Shaping a minibinder against a bacterial GCN5 N-acetyltransferase

The target is a bacterial N-acetyltransferase of the GCN5 family, whose members typically transfer acetyl groups from acetyl-CoA to amines. The site centres on two of its helices, one carrying Tyr96, Thr97, Tyr100 and Arg104, the other Thr129, Tyr130, Lys132 and Leu133, with a loop from Arg91 to Gly94 alongside.

Target sequence: MQIRKAQPQDCEAIVFGNCAMALETENKKLDKKRVTKGVKALLNDESKGFYIVAEENGEVIGQLMITYEWSDWRNGTFWWIQSVYIAKEHRRKGVYTRLYAYIREKCQEHNVCGIRLYVDKNNVNARQTYEKLGMEFSHYDFMEEDFVL

Starting binder, 90 residues: REEVFERALEKARERLGEDIEVLSASELDLDGGGDGDDDDDDGNEYVIYFKHDGIYYQLLFFYDEDDDEVVIFIFEQSEKSQKRLEKKFQ

Modelled complex:
Amino acid sequence: MQIRKAQPQDCEAIVFGNCAMALETENKKLDKKRVTKGVKALLNDESKGFYIVAEENGEVIGQLMITYEWSDWRNGTFWWIQSVYIAKEHRRKGVYTRLYAYIREKCQEHNVCGIRLYVDKNNVNARQTYEKLGMEFSHYDFMEEDFVL
Amino acid sequence: REEVFERALEKARERLGEDIEVLSASELDLDGGGDGDDDDDDGNEYVIYFKHDGIYYQLLFFYDEDDDEVVIFIFEQSEKSQKRLEKKFQ
Repeated sequence: MQIRKAQPQDCEAIVFGNCAMALETENKKLDKKRVTKGVKALLNDESKGFYIVAEENGEVIGQLMITYEWSDWRNGTFWWIQSVYIAKEHRRKGVYTRLYAYIREKCQEHNVCGIRLYVDKNNVNARQTYEKLGMEFSHYDFMEEDFVL
Repeated sequence: REEVFERALEKARERLGEDIEVLSASELDLDGGGDGDDDDDDGNEYVIYFKHDGIYYQLLFFYDEDDDEVVIFIFEQSEKSQKRLEKKFQ
């Protein structure tokens, strides 16, 4: 198993992972054409973020995306973990742990002021897991007005 | 399992040196499958916080059953996290 930065040829696997994740966790069918354009846009523009993939035997078996948020208070960039997907048959084998560790190592090499992620309010297991990893709940609530979905 | 913890700590000593003070140990569920009636989802992923030469570290590890191997990752804690951990474990 190898953890690596995604390349353009990984686009189809990443599109599949995003669509599968949305269906499994949010019961949403994404527009595949729009998602494909979004994945390509990020693969071709490092200012938006990057994907990493877990590859085994030539197959992408796991993924996540990093996006950026500038913090003028910290003079640094938050890295947001997003679009996490592990292929069903490869779960419980440390795939996400390897992806997470890769990001943690990269944070030490860059001017990263913190790691952020979203956790479903009802997902007690994920909340406890990230707390054990040293993350804390923000005192802010998230507010949004969605113009697309 | 204690054997997995001891194997992880031995690997950490090989990388950093023998003087490691374990502060806490916990089981994790990073792969998110958690609520199973499945017997093999628990006790596979772990975190240890430890101190070495006055510096606090996070040891993230799991047991790879297929290869019978303990896979480890070691992260030195940031200056802010060092102070937080000092208060917590002092």

The binder lays its sheet across these helices and reaches the loop with its short second helix. Every structure here is a prediction, and every verdict on binding is computed from those structures, not measured. Each variant carries mutations in the binder and is compared with the best design so far, the parent sequence.

What happens with Leu30His, Glu45Lys and Phe75Leu together? Leu30 sits among the target's Tyr96, Thr97, Thr129, Tyr130 and Leu133, Glu45 hydrogen-bonds to Thr97, and Phe75 rests on Ala101, Arg104 and Glu105. The modelled interface deteriorates sharply. The binder shifts, His30 finds no stable partner, Lys45 loses the hydrogen bond and Leu75 keeps only Arg104. A polar ring probably suits the greasy pocket poorly, though all three mutations may contribute.

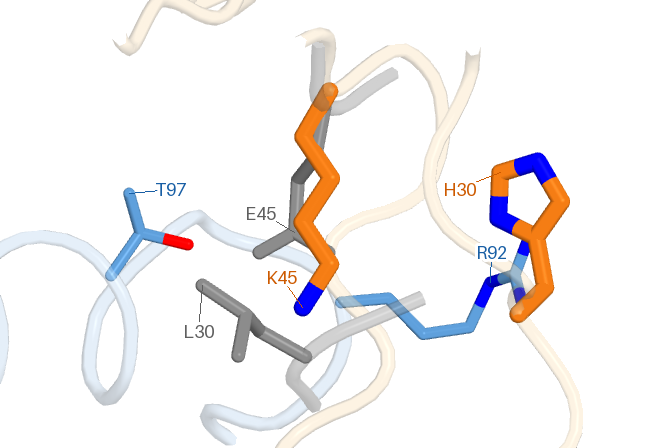
Leu30His and Glu45Lys near target Arg92 and Thr97, with the old binder overlaid on the new pose, old side chains gray, new ones orange and target residues blue. The close-ups each come from a single predicted structure, whose polar contacts are dashed; the description keeps to bonds found in a majority of the models.

How about Asp41Arg with Glu45Gly? Asp41 only grazes the target's Arg92, while Glu45 bonds to Thr97. This variant comes out behind in the prediction. Arg41 makes only glancing contacts, glycine cannot supply the side-chain bond, and as the binder moves, its Asp31 loses part of its hold on the target loop. Removing two acids near a basic loop may be the cost.

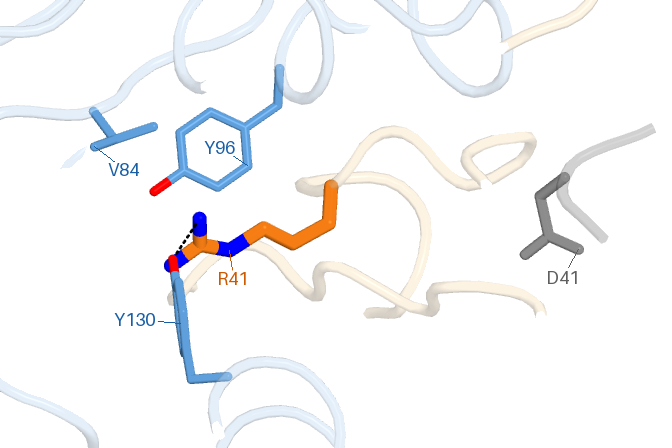
Asp41Arg with target Val84, Tyr96 and Tyr130, the old binder overlaid on the new pose.

What do Leu28Ile and Phe62Leu do? Leu28 lies against the target's Thr129, Lys132 and Leu133, and Phe62 against Gly94, Thr97 and Arg98. The modelled interface improves, and this becomes the parent sequence. Ile28 gives up Thr129 and Leu62 gives up Arg98, while the binder's Asp31 gains a bond to the target's Val95 backbone. The smaller residue at 62 may let the binder settle, but the contacts offer no clear explanation.

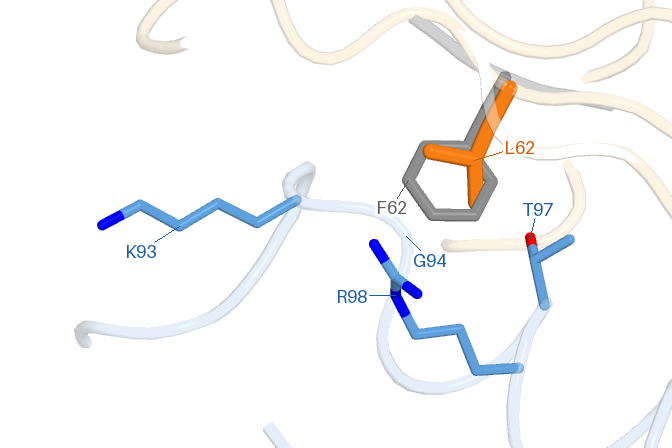
Phe62Leu beside target Lys93, Gly94, Thr97 and Arg98.

Does Ser26Asp matter, given that Ser26 leans on the target's Lys132? The prediction is essentially unchanged, so the parent sequence stays. Asp26 touches the same lysine without forming a salt bridge, perhaps because water competes well for both charges.

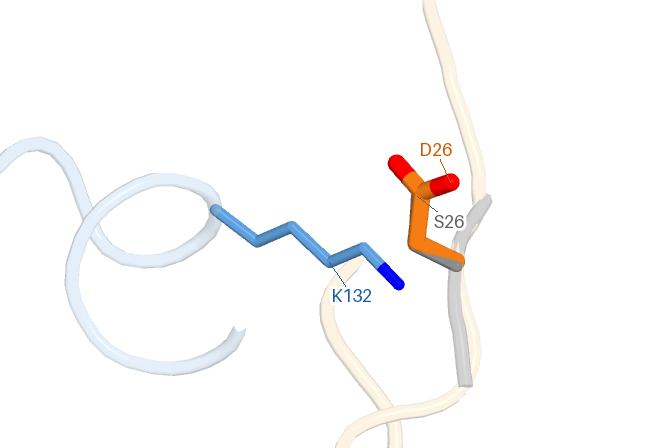
Ser26Asp next to target Lys132.

Now, what of Asp31Glu, Gln58Asn and Phe75Tyr? Asp31 bonds to the target backbone from Arg92 through Tyr96, Gln58 bonds to Arg104 and the Leu133 backbone, and Phe75 covers Ala101, Arg104 and Glu105. The combination is expected to reduce affinity. Glu31 retains only the Arg92 bond, Asn58 no longer reaches Leu133, and Tyr75 bonds to the Ala101 backbone but leaves Glu105. Side-chain length plausibly matters, since one methylene can carry a polar group past its partners or leave it short.

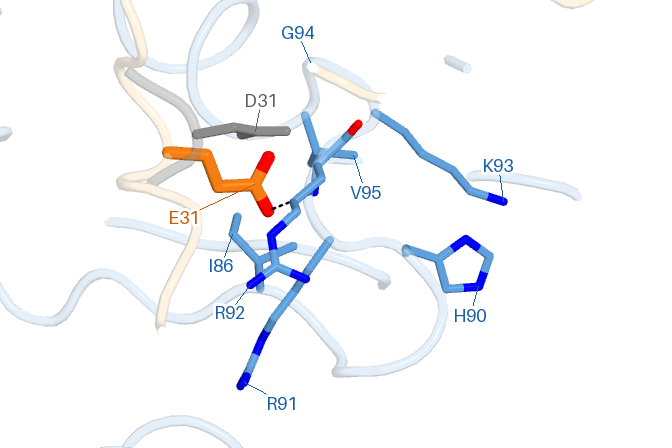
Asp31Glu with target Ile86 and the stretch from His90 to Val95.

What follows from Gly34Val, where the glycine scarcely meets the target's Arg92? The variant finishes level in the prediction and is not kept. Val34 does settle against the target's Ile86 and Tyr96, so added contact need not bring a gain.

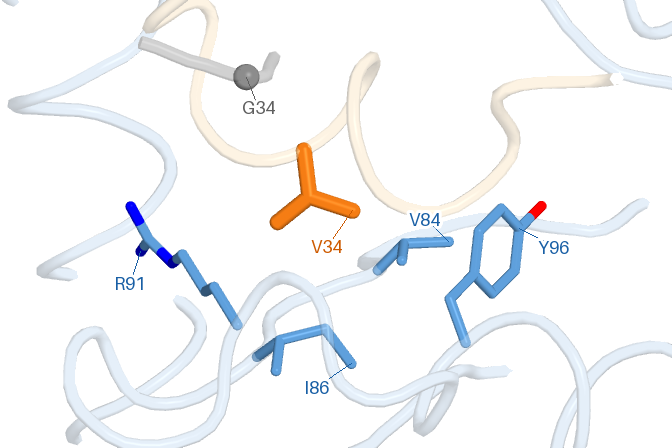
Gly34Val among target Val84, Ile86, Arg91 and Tyr96, the old binder overlaid on the new pose.

And Asp42Glu with Leu62Ile? Asp42 has no lasting partner, and Leu62 touches the target's Gly94 and Thr97. The modelled interface holds steady, as does the parent sequence. Glu42 stays free and Ile62 adds Arg98, suggesting that either aliphatic shape serves at 62.

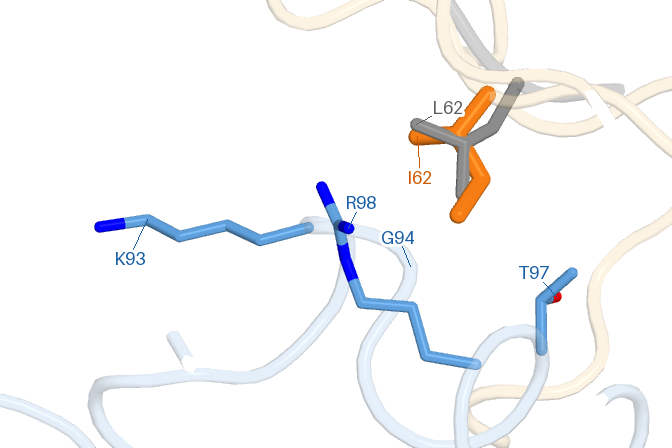
Leu62Ile beside target Lys93, Gly94, Thr97 and Arg98.

What does Phe73Gly do, when the ring lies over the target's Arg98 and Ala101? It is expected to hurt. Gly73 touches nothing consistently, although the binder's Ile72 picks up Arg98. The ring probably supplies useful nonpolar cover, and glycine is also a poor strand former.

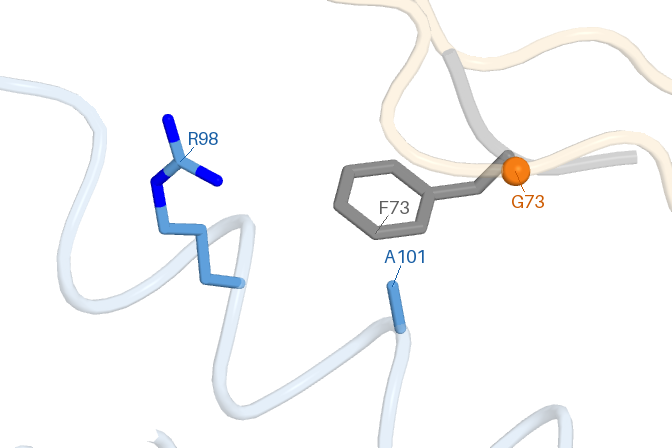
Phe73Gly opposite target Arg98 and Ala101.

How do Tyr49Met, Gln58Ser and Leu62Ser fare? Tyr49 bonds to the target backbone at Lys132 and Gly134, Gln58 bridges Arg104 and Leu133, and Leu62 meets Gly94 and Thr97. The modelled interface deteriorates. Met49 has no hydroxyl to offer, Ser58 loses Arg104 and bonds to the Lys132 backbone, and Ser62 keeps only Thr97. The binder slides, probably because several supports along its sheet weaken at once.

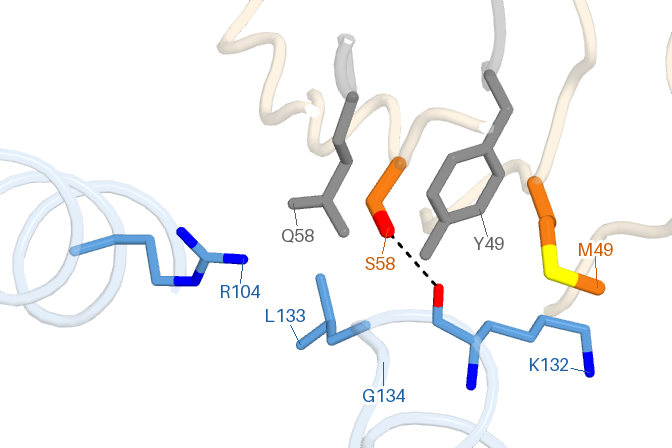
Gln58Ser and Tyr49Met with target Arg104, Lys132, Leu133 and Gly134.

What about Gly33Ala, at a glycine that just brushes the target's Arg92? It is expected to enhance affinity and joins the parent sequence. Ala33 nestles against the target's Ala126 and Tyr130, while the binder's Asp29 gains a salt bridge to Arg92 and its Asp35 reaches Ile86 and Arg91. The methyl likely fills a small hollow and steadies the helix, as alanine favors helices more than glycine does.

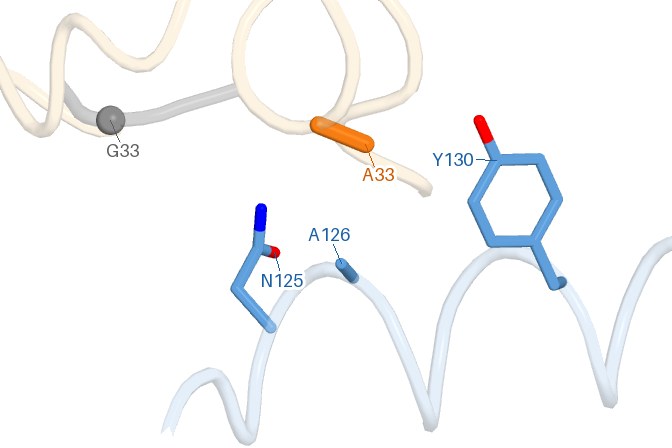
Gly33Ala near target Asn125, Ala126 and Tyr130, the old binder overlaid on the new pose.

Where do Leu30Met, Gly34Val and Asp35Tyr lead? Leu30 fills the pocket between the target helices, Gly34 skims Val84 and Tyr96, and Asp35 touches Ile86 and Arg91 and bonds to the Arg92 backbone. The variant comes out ahead in the prediction, and all three carry forward. Met30 keeps the target's Tyr96, Thr97, Tyr100 and Leu133, while Val34 meets Met21, Val84 and Tyr96. Tyr35 reaches Glu24 and Thr25 and bonds to Arg91 and the Ile86 backbone, and the binder's backbone at 32 and 33 now bonds to Asn123. The broader footprint may explain the gain, but valine alone was neutral earlier, and no single mutation can claim it.

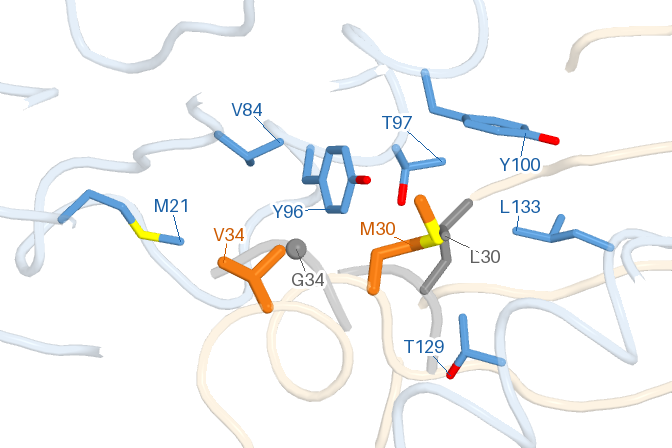
Leu30Met and Gly34Val with target Met21, Val84, Tyr96, Thr97, Tyr100, Thr129 and Leu133.

What comes of Asp31Asn, Ala33Pro and Tyr35Ala? Asp31 now holds the target's Arg91 and Arg92, Ala33 contacts Asn123, Ala126, Thr129 and Tyr130, and Tyr35 spans Glu24, Thr25, Ile86 and Arg91. The variant falls behind in the prediction. Asn31 loses its backbone bond, Pro33 moves to Val84, and Ala35 has no steady contact. The helix appears to lose its grip at several points.

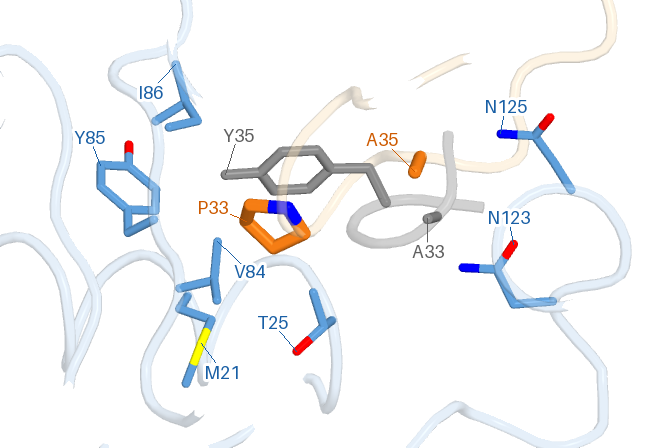
Ala33Pro and Tyr35Ala near target Met21, Thr25, Val84, Ile86 and Asn123, the old binder overlaid on the new pose.

How does the interface take Gly32Tyr and Gln58Lys? The Gly32 backbone bonds to the target's Asn123, and Gln58 to Arg104 and Leu133. This pair is expected to reduce affinity greatly. Tyr32 trades Asn123 for Asn125. Lys58 keeps Leu133 and bonds to Tyr100, but puts a positive charge beside Arg104. Repulsion there and crowding at 32 are both plausible causes.

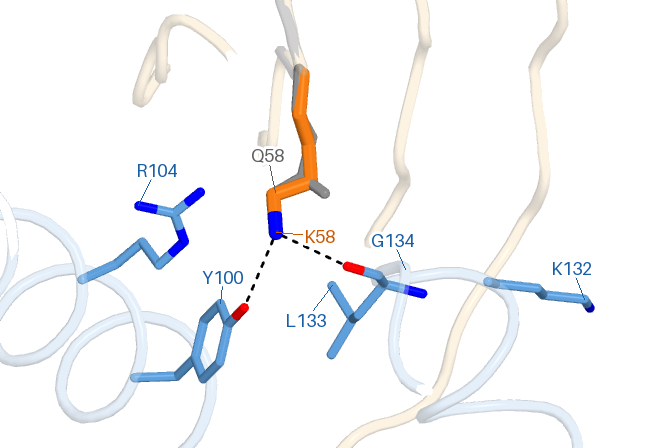
Gln58Lys with target Tyr100, Arg104, Lys132, Leu133 and Gly134.

What if Ser26Asp is paired with Asp29Asn? Ser26 touches the target's Lys132, and Asp29 bonds through its backbone to Thr129. Predicted affinity stays about the same, and neither is adopted. Both contacts persist, as is reasonable at 29, where the bond does not need a charged side chain.

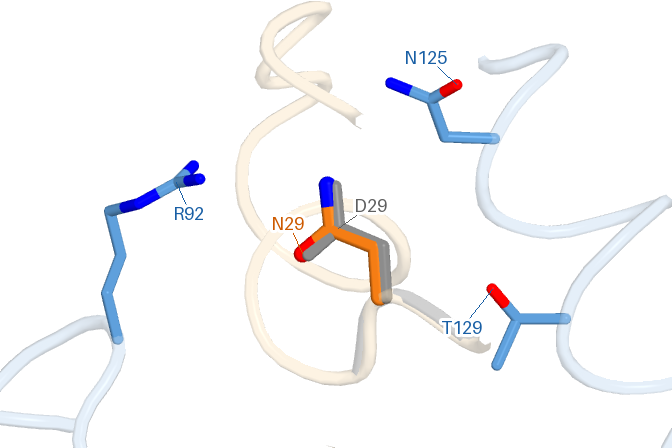
Asp29Asn near target Arg92, Asn125 and Thr129.

Consider Ser26Ala, Ala33Pro and Arg84Glu: what changes? Ser26 touches the target's Lys132, Ala33 occupies its hollow by Ala126, and the binder's Arg84 grazes Gly134 and Glu136. The set is expected to hurt. Ala26 and Pro33 preserve their contacts, but Glu84 has none, and the binder's Tyr35 slips off Glu24 and Thr25. Proline may distort the helix, or the new acid may be unwelcome near the target's Glu136.

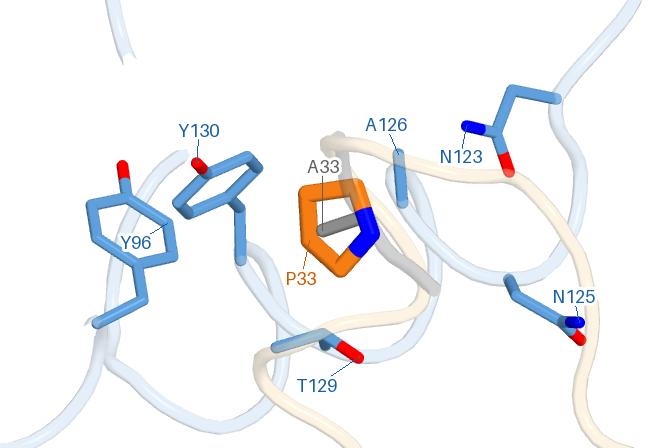
Ala33Pro among target Tyr96, Asn123, Asn125, Ala126, Thr129 and Tyr130.

Do Glu6Arg and Asn44Asp register, when neither original residue has a steady partner on the target? The prediction hardly moves, and the parent sequence stands. Both new residues remain uninvolved, and a salt bridge appearing between the binder's Asp64 and the target's Arg98 brings no evident benefit.

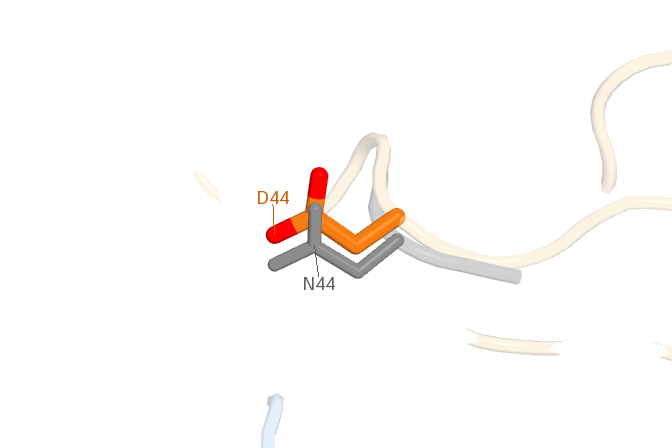
Asn44Asp, with no target residue close enough to be drawn.

What results from Tyr35Ile, Val47Ala and Phe73Ile? Tyr35 lies across the target's Glu24, Thr25 and Arg91, Val47 lightly touches Lys132 and Leu133, and Phe73 covers Arg98 and Ala101. The variant lands far behind in the prediction. Ile35 retains only Arg91, without hydrogen bonds, Ile73 retains only Ala101, and Ala47 remains marginal. Isoleucine probably lacks the reach of the two rings, though the smaller residue at 47 could also matter.

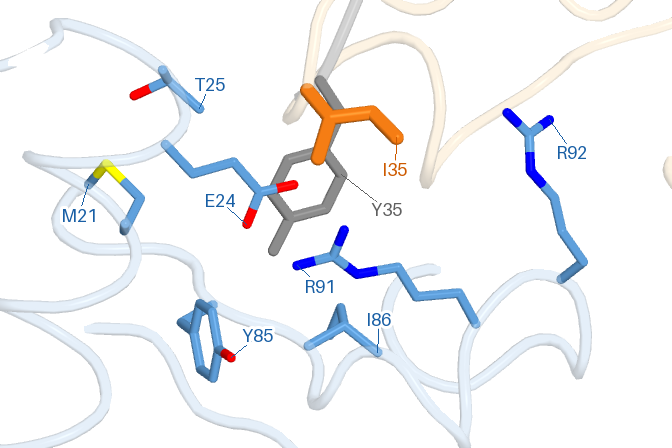
Tyr35Ile with target Met21, Glu24, Thr25, Ile86, Arg91 and Arg92.

And Asp29Glu, Ala33Glu and Gln77Met? Asp29 bonds to the target's Thr129, Ala33 sits against Ala126, Thr129 and Tyr130, and Gln77 barely reaches Arg104. The modelled interface deteriorates markedly. Glu29 loses its backbone bond, Glu33 exchanges Thr129 and Tyr130 for Asn125, and Met77 is left without a partner. A long, charged side chain seems a poor match for a hollow that accommodates a methyl, although its effect is not isolated here.

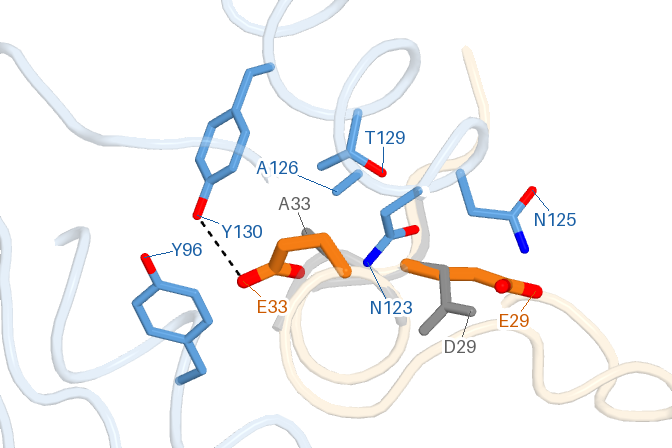
Ala33Glu and Asp29Glu near target Tyr96, Asn123, Asn125, Ala126, Thr129 and Tyr130.

What do Asp29Asn and Asn44Asp do together? Asp29 has its backbone bond to the target's Thr129, and Asn44 is free. They are expected neither to help nor to hurt, and are not kept. The bond survives and the binder's Asp64 again pairs with the target's Arg98, suggesting that both positions tolerate either the acid or the amide.

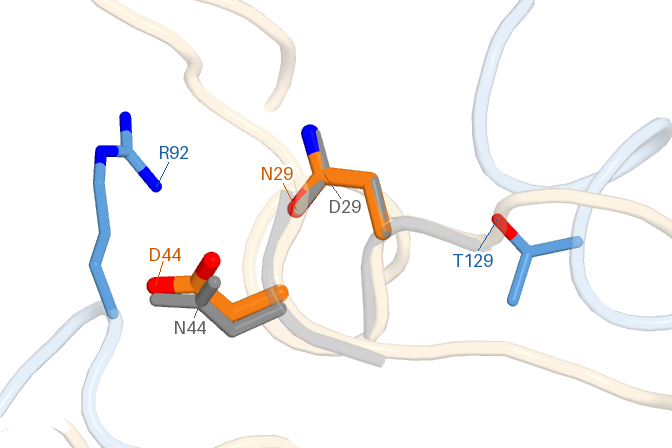
Asp29Asn and Asn44Asp with target Arg92 and Thr129.

The best design overall carries Leu28Ile, Leu30Met, Gly33Ala, Gly34Val, Asp35Tyr and Phe62Leu. It comes out far ahead of the starting binder in the prediction, with a confidently modelled interface.

Final sequence: REEVFERALEKARERLGEDIEVLSASEIDMDGAVYGDDDDDDGNEYVIYFKHDGIYYQLLFLYDEDDDEVVIFIFEQSEKSQKRLEKKFQ

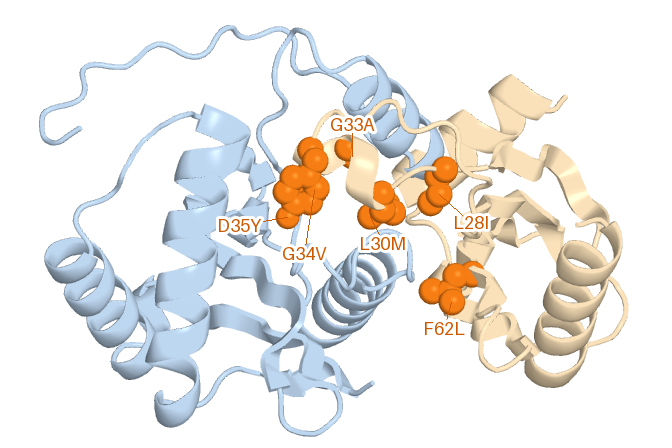
The whole final complex, with the target pale blue, the binder pale orange and side chains that differ from the start as orange spheres.

So what does this target want? In the binder's second helix, the predictions favor a nonpolar side chain at 30 against the target's Tyr96 and Leu133, aspartate at 31 beside the Arg92 backbone, glycine at 32, and alanine at 33 against Ala126 and Tyr130. Valine fits at 34, and tyrosine at 35 offers both a broad ring and hydrogen bonds near Arg91.

On the binder's sheet, they favor leucine or isoleucine at 62 and phenylalanines at 73 and 75 over the target's Arg98 to Glu105 stretch. Glu45, Tyr49 and Gln58 supply hydrogen bonds to the target's Thr97, Arg104 and backbone around Leu133. Binder positions 6, 26, 42 and 44 appear tolerant.

The predictions argue against histidine at 30, bulk at 32, proline or glutamate at 33, a positive charge facing the target's Arg104, and removal of the rings at 35 and 73. Only the alanine's benefit at 33 and the cost of glycine at 73 are shown by single mutations, so the rest of these gains and losses are inferred from combinations.